The target is a phosphohistidine phosphatase from Alteromonadaceae.

Target sequence: MQIFIMRHGEAQSRFSQDASRELTPLGQAESVATGKWLSQSAEQVSLAIVSPYVRARQTLRSVQRQVPVTEVMQTEDVTPYGDATDFRDYLRALIETRPELTSILIVSHMPFVSALVDALCQQQHSLLFATAGVAELSFDVSSAQANLVRQYIP

Starting minibinder sequence: GKELDLPEFKKKLEEFRKEVEKEFGAKIEIAILLVPRSPESGRKGNLVLVVVELTVEKKDVERVAEKINKFEREYRDLGVRVAIFEN

The two are predicted to dock like this:
């Protein structure tokens, strides 16, 4: 199965509340470009998991313009304050109970996206994500092991 | 540190669910899953996964989701995690 881990697009400078910062026009364009790349890498996204922060949700909406997404799940586990090890354990359990899932997209923030790649791969990649950048992992359900396949920078 | 009292948590969760359903005319369906933590997490106990299927008027989705997230924050240190699916 495929797991795509994506950092939100470029967001406006903070004025009052971090959670409500919106994408810039560039951030929206970056997210659309990554969505086009995703549409070439997978026929559809079975499940998108998104941070409740506005910039992450807007990023996902831009991706959805380019690739079908069957289900959307929101969780605070993938905010900047999320614990990547706890979320990995969660994600493994979800995949085990949902064998119909073929592709998962996670839209989140630095540093969480980098920590999650390392936690899933059980290897220190220490990736630096560009805004709207995405890492593609292959996930072997039988071994619960992920491997980094490639990255895309819009 | 503290461990989650699961029967007491379920009672609080049910009270919360009823309050939100009444306030917004919402339907909230809940499943609870216990997920073992990996040894490398350094934390004891299971994750308590609260899977929420939310049916509510579109205009209220964000407000209900924020109430649910606020409820989760009170229990995050005890291993509670919430996933929200919009119907």

All structures and mutation effects here come from computational predictions of the interface, not from measurements.

What does V35I, in the binder's first strand, do? Computed binding goes down relative to the starting design, our first reference. V35 rests against target A93 in a helix, whereas the isoleucine variant cannot be placed reliably on the target. The spot may be too tight for an extra carbon.

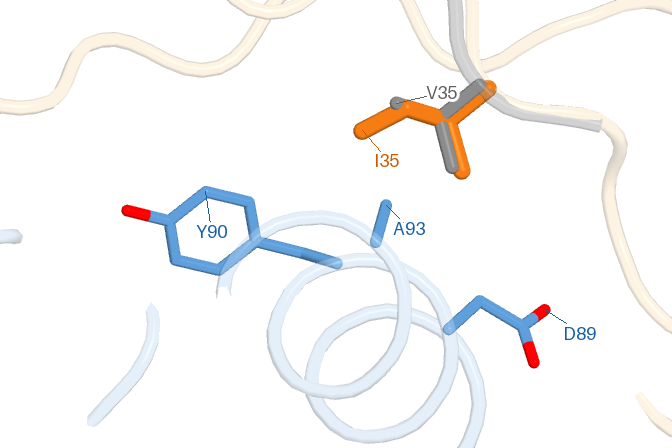
V35I near target D89, Y90 and A93, with the old side chain gray, the new one orange and target residues blue. The close-ups each come from a single predicted structure, whose polar contacts are dashed; the text follows the consensus of the predictions, so the two can differ.

How about V35N at the same position? It is predicted to weaken binding. The valine's contact with target A93 again gives way to an uncertain placement. Asparagine is similar in size but polar, so both variants together suggest a preference for a small nonpolar side chain. V35 stays.

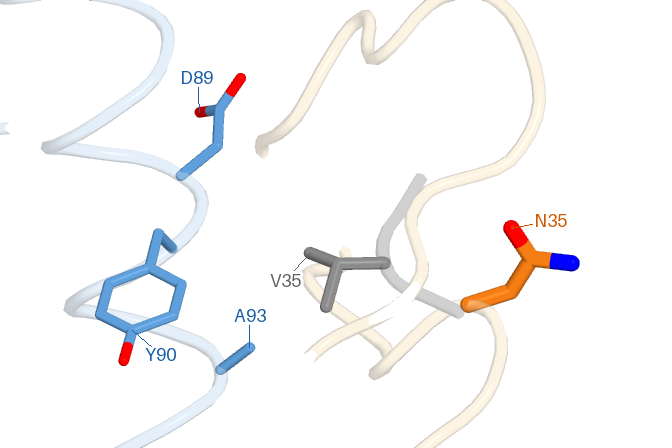
V35N with target D89, Y90 and A93.

What follows from R81Q, in the binder's third strand? Predicted affinity decreases. R81 lies against target D77 and forms salt bridges with D77 and D86, while the glutamine variant yields no dependable complex. A shorter, neutral side chain probably cannot satisfy these acids, and the arginine is retained.

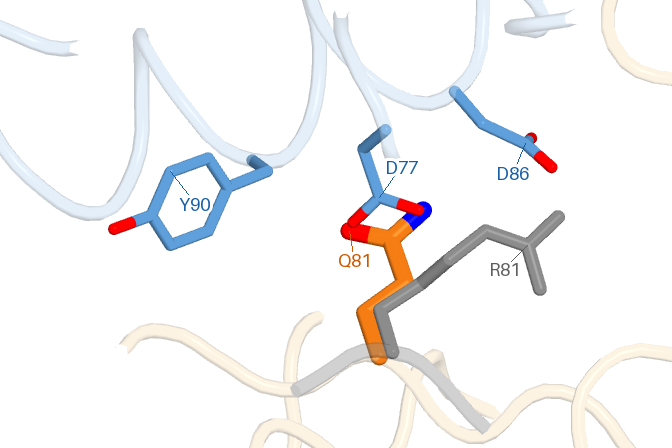
R81Q with target D77, D86 and Y90.

Further along that strand, how does I84L fare? It is predicted to destabilize the complex and is dropped. Binder I84 hydrogen-bonds backbone to backbone with target Q74, joining a strand from each protein. With leucine, the docking becomes uncertain. Leucine offers the same backbone groups, so side-chain shape may help hold the strand in position.

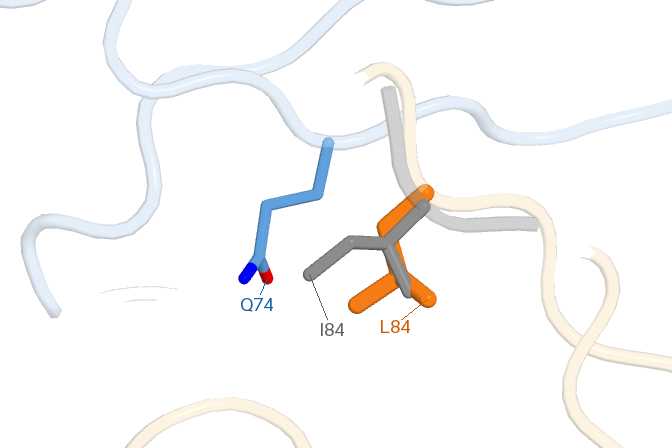
I84L with target Q74.

And F85W, next door? Computed binding goes down, leaving the reference unchanged. Binder F85 sits against M73 in a target strand, but no trustworthy arrangement emerges with tryptophan. Its larger ring system may fit this nonpolar surface poorly.

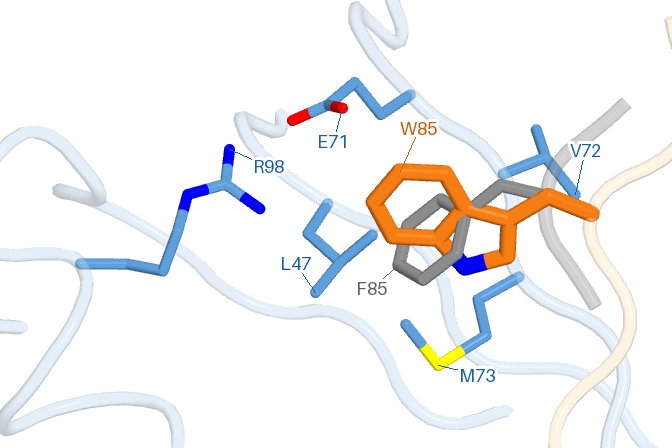
F85W with target L47, E71, V72, M73 and R98.

What happens with R43K, in a binder loop? Predicted affinity increases, and this variant becomes the reference. Lysine keeps the arginine's salt bridges to target D83 and D86, while binder R81 gains a contact with target Y90. The slimmer side chain may let the neighborhood settle while still supplying positive charge.

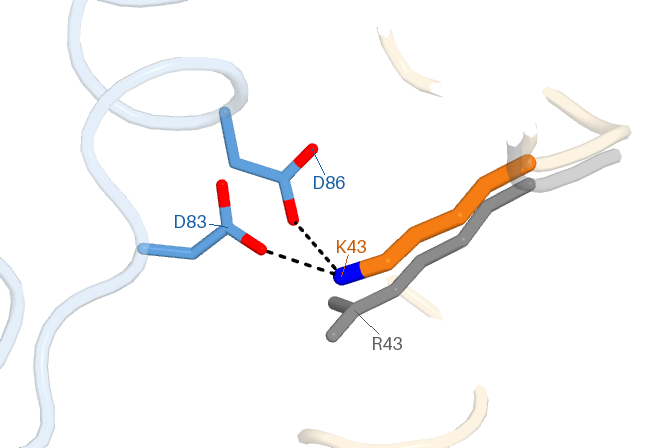
R43K with target D83 and D86.

Back in the third strand, what does I84V do? It is predicted to weaken binding greatly, so I84 stays. The reference has its backbone bond to target Q74, whereas the variant has no convincing position. Valine favors strands, as isoleucine does, so strand preference seems insufficient. Taken with I84L, this suggests that both size and branching matter.

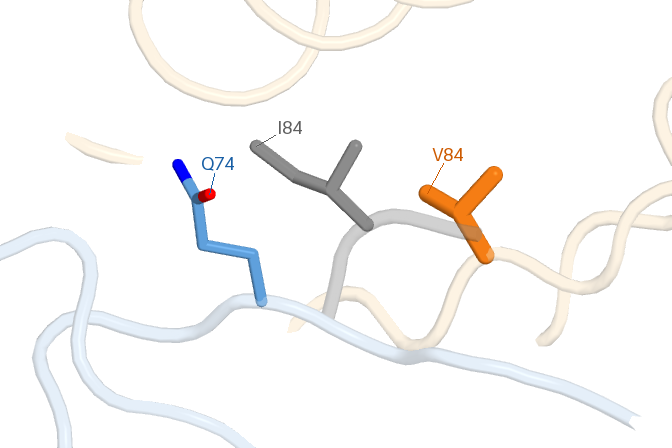
I84V with target Q74.

How does E62R, a charge reversal in the binder's second helix, turn out? Predicted affinity decreases. In the reference, E62 lies against target R57 and forms a salt bridge with it. Arginine puts positive charge beside positive charge, probably turning attraction into repulsion. The glutamate is kept.

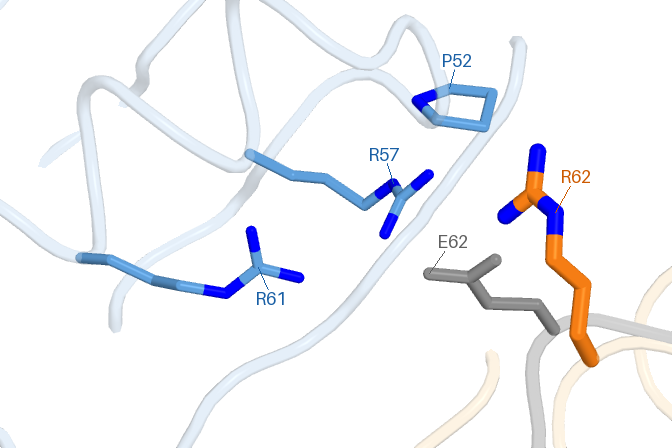
E62R with target P52, R57 and R61.

What about A31K, in the first strand? Computed binding goes up sharply, making this the new reference. Neither alanine nor lysine touches the target consistently, and binder E40 even loses its packing against target R88. The contacts do not explain the gain, though added positive charge might suit the site's acidic residues from a distance.

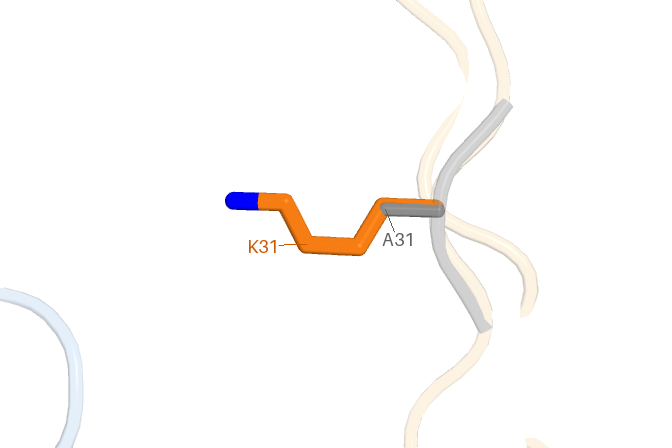
A31K, with no target residue close enough to draw.

What is the effect of R76Y, in the second helix? It is predicted to impair binding severely and is discarded. The arginine's salt bridge to target D77 is replaced by a tyrosine hydrogen bond to the backbone of target D83. Binder N69 also gains a hydrogen bond to target E76. These bonds apparently cannot make up for the charge pair at this acidic loop.

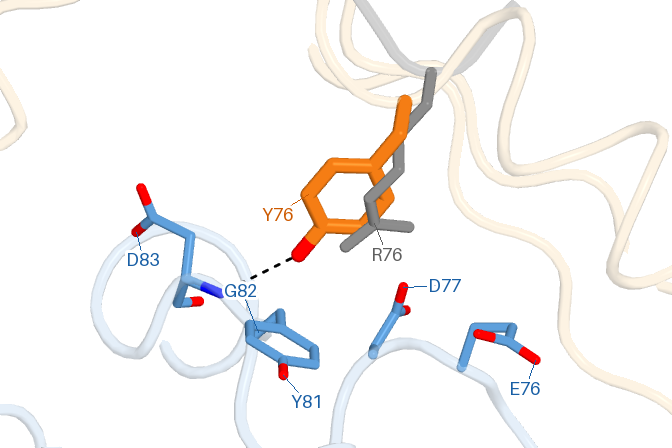
R76Y with target E76, D77, Y81, G82 and D83.

How do E3K, in a loop near the binder's N-terminus, and L34K, in its first strand, fare together? They are predicted to strengthen binding, and both join the reference. Neither position has a lasting target contact before or after, but binder E86 gains a backbone-to-backbone hydrogen bond with target V72. Longer strand pairing or greater positive charge may contribute, and neither mutation can be credited alone.

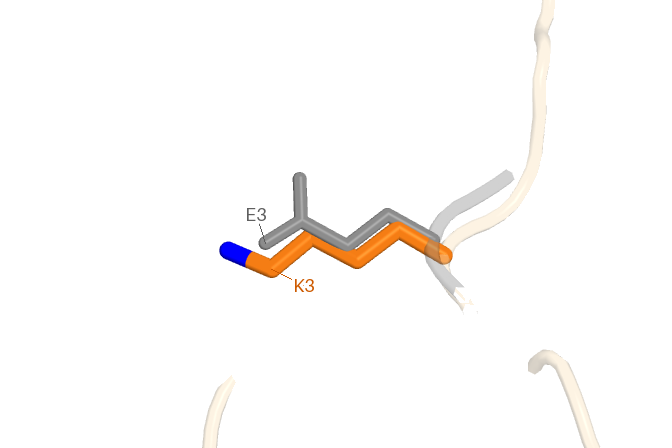
E3K, with no target residue close enough to draw.

What comes of pairing S41K, in a loop, with L47V, in the second strand? Predicted affinity decreases steeply, and neither is kept. In the reference, binder S41 only grazes target T85, while binder L47 leans on target D86. The model cannot settle on a placement for the variant. Lost packing, the long new lysine or both could be responsible.

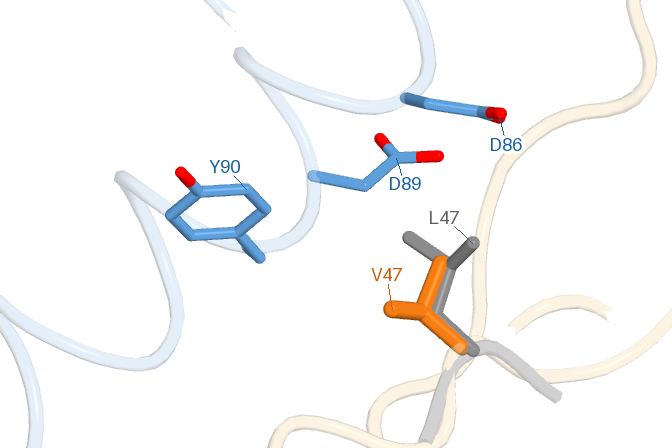
L47V, overlaid on the reference's pose, with target D86, D89 and Y90.

What if the loop mutation S38P accompanies F85W? The pair is predicted to destabilize the complex greatly and is set aside. Binder S38 hydrogen-bonds to target R88 and D89, also reaching D89 through its backbone, and binder F85 now nestles against target L47 and M73. How the variant would dock is unclear. Proline lacks serine's hydroxyl and backbone NH, and F85W alone was unfavorable in the starting design, so both may contribute.

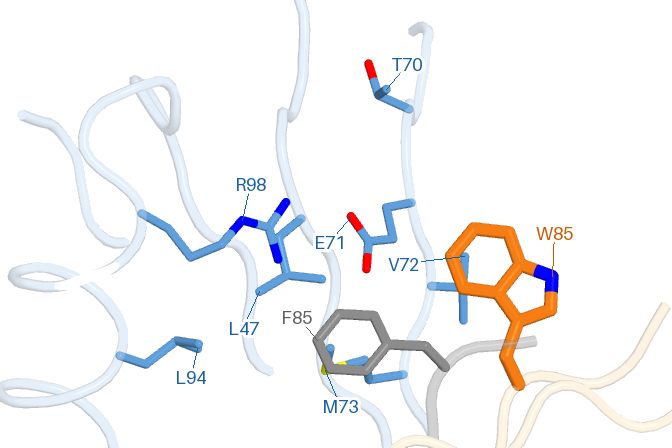
F85W with target L47, T70, E71, V72, M73, L94 and R98.

How does the third strand respond to V82R? Computed binding goes down a long way, so the valine remains. Binder V82 uses its backbone to hydrogen-bond with target T75, whereas the variant has no reliable bound structure. A long, charged side chain may disturb the packing that presents this strand's edge.

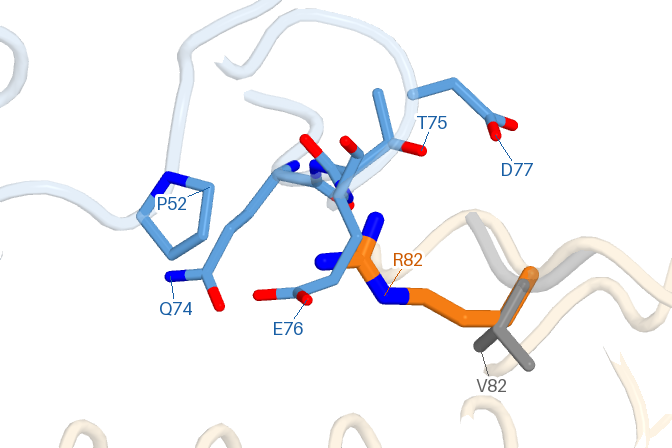
V82R, overlaid on the reference's pose, with target P52, Q74, T75, E76 and D77.

What does R37A do in the loop after the first strand? Predicted affinity decreases greatly, and the mutation is rejected. The arginine's salt bridge to target D86 disappears, and alanine merely brushes target D89.

The changes spread. Binder K43 loses its bridge to target D83 and comes to rest on target D86, which binder L47 no longer packs against. The backbone of binder G79 gains a hydrogen bond to target Y90, and binder E72 is no longer close to target D77. R37 therefore seems to help position the surrounding interface.

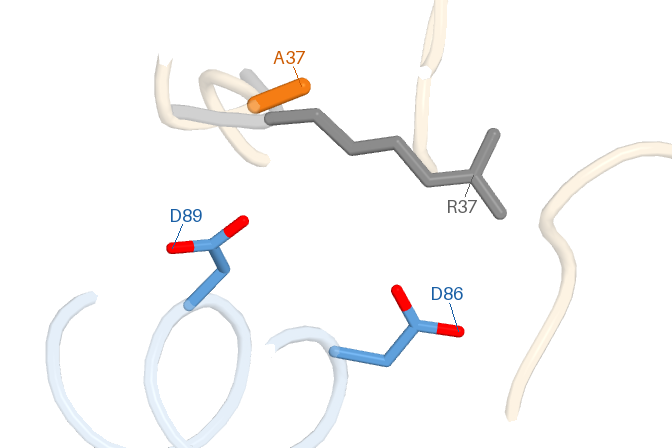
R37A with target D86 and D89.

In the second helix, where does R73Y lead? It is predicted to weaken binding substantially, so R73 stays. The arginine forms a salt bridge with target E76, while tyrosine finds no consistent partner. The backbone bond between binder E86 and target V72 is lost too. As with R76Y, an aromatic ring appears a poor substitute for positive charge facing this loop.

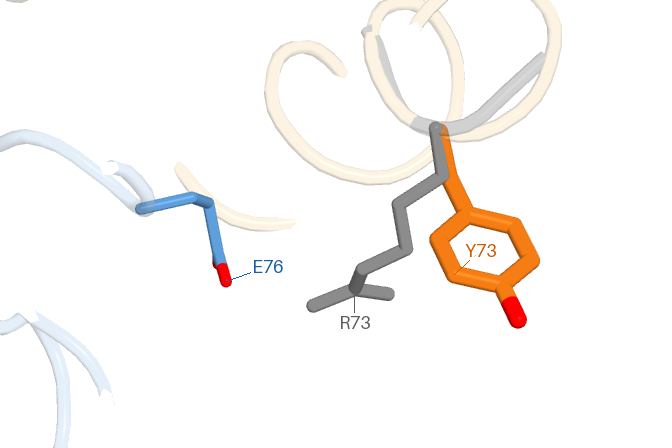
R73Y with target E76.

What about its neighbor, with E72L? This is predicted to improve binding, and the variant becomes the reference. Binder E72 holds a negative charge near target D77, whereas leucine makes no persistent target contact. The benefit probably comes from removing repulsion.

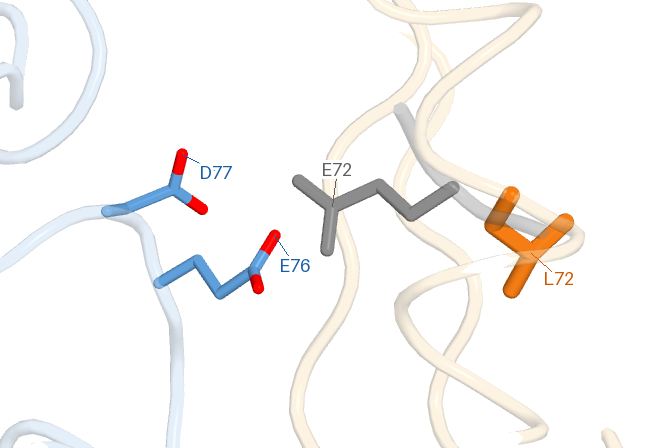
E72L with target E76 and D77.

The best design overall carries E3K, A31K, L34K, R43K and E72L. Its predicted affinity is far above the starting design's, and its interface is modelled with confidence.

Final sequence: GKKLDLPEFKKKLEEFRKEVEKEFGAKIEIKILKVPRSPESGKKGNLVLVVVELTVEKKDVERVAEKINKFLREYRDLGVRVAIFEN

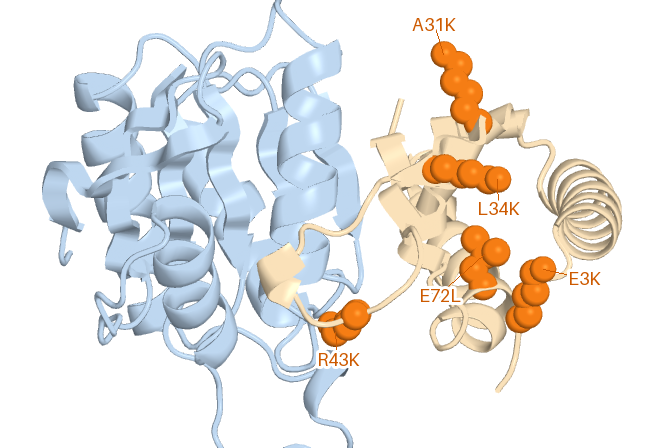
The final complex, with the target pale blue, the binder pale orange and side chains that differ from the start as orange spheres.

The predictions favor a binder that meets this target's acidic patch with positive side chains. Binder R37 pairs with target D86, binder K43 with target D83 and D86, binder R73 with target E76, binder R76 with target D77, and binder R81 with target D77 and D86. Lysine is preferred to arginine at binder position 43. Where the target is basic, the pattern reverses: binder E62 faces target R57 and R61, and binder E40 faces target R88.

They also favor an intact third strand, with binder V82, I84 and E86 bonding through their backbones to target T75, Q74 and V72. Nonpolar contacts appear to need a close fit, with binder F85 against target L47, M73 and L94, and binder V35 against target Y90 and A93. Binder S38 and L47 seem worth keeping, although each was changed only alongside another mutation. Lysines away from the interface are favored at binder position 31 and, as a pair, at 3 and 34.

The predictions argue against neutralizing the binder's salt-bridging arginines, placing like charges beside target R57 or D77, putting a long charged residue at binder position 82, or reshaping binder V35, I84 and F85, where even conservative mutations lower computed binding.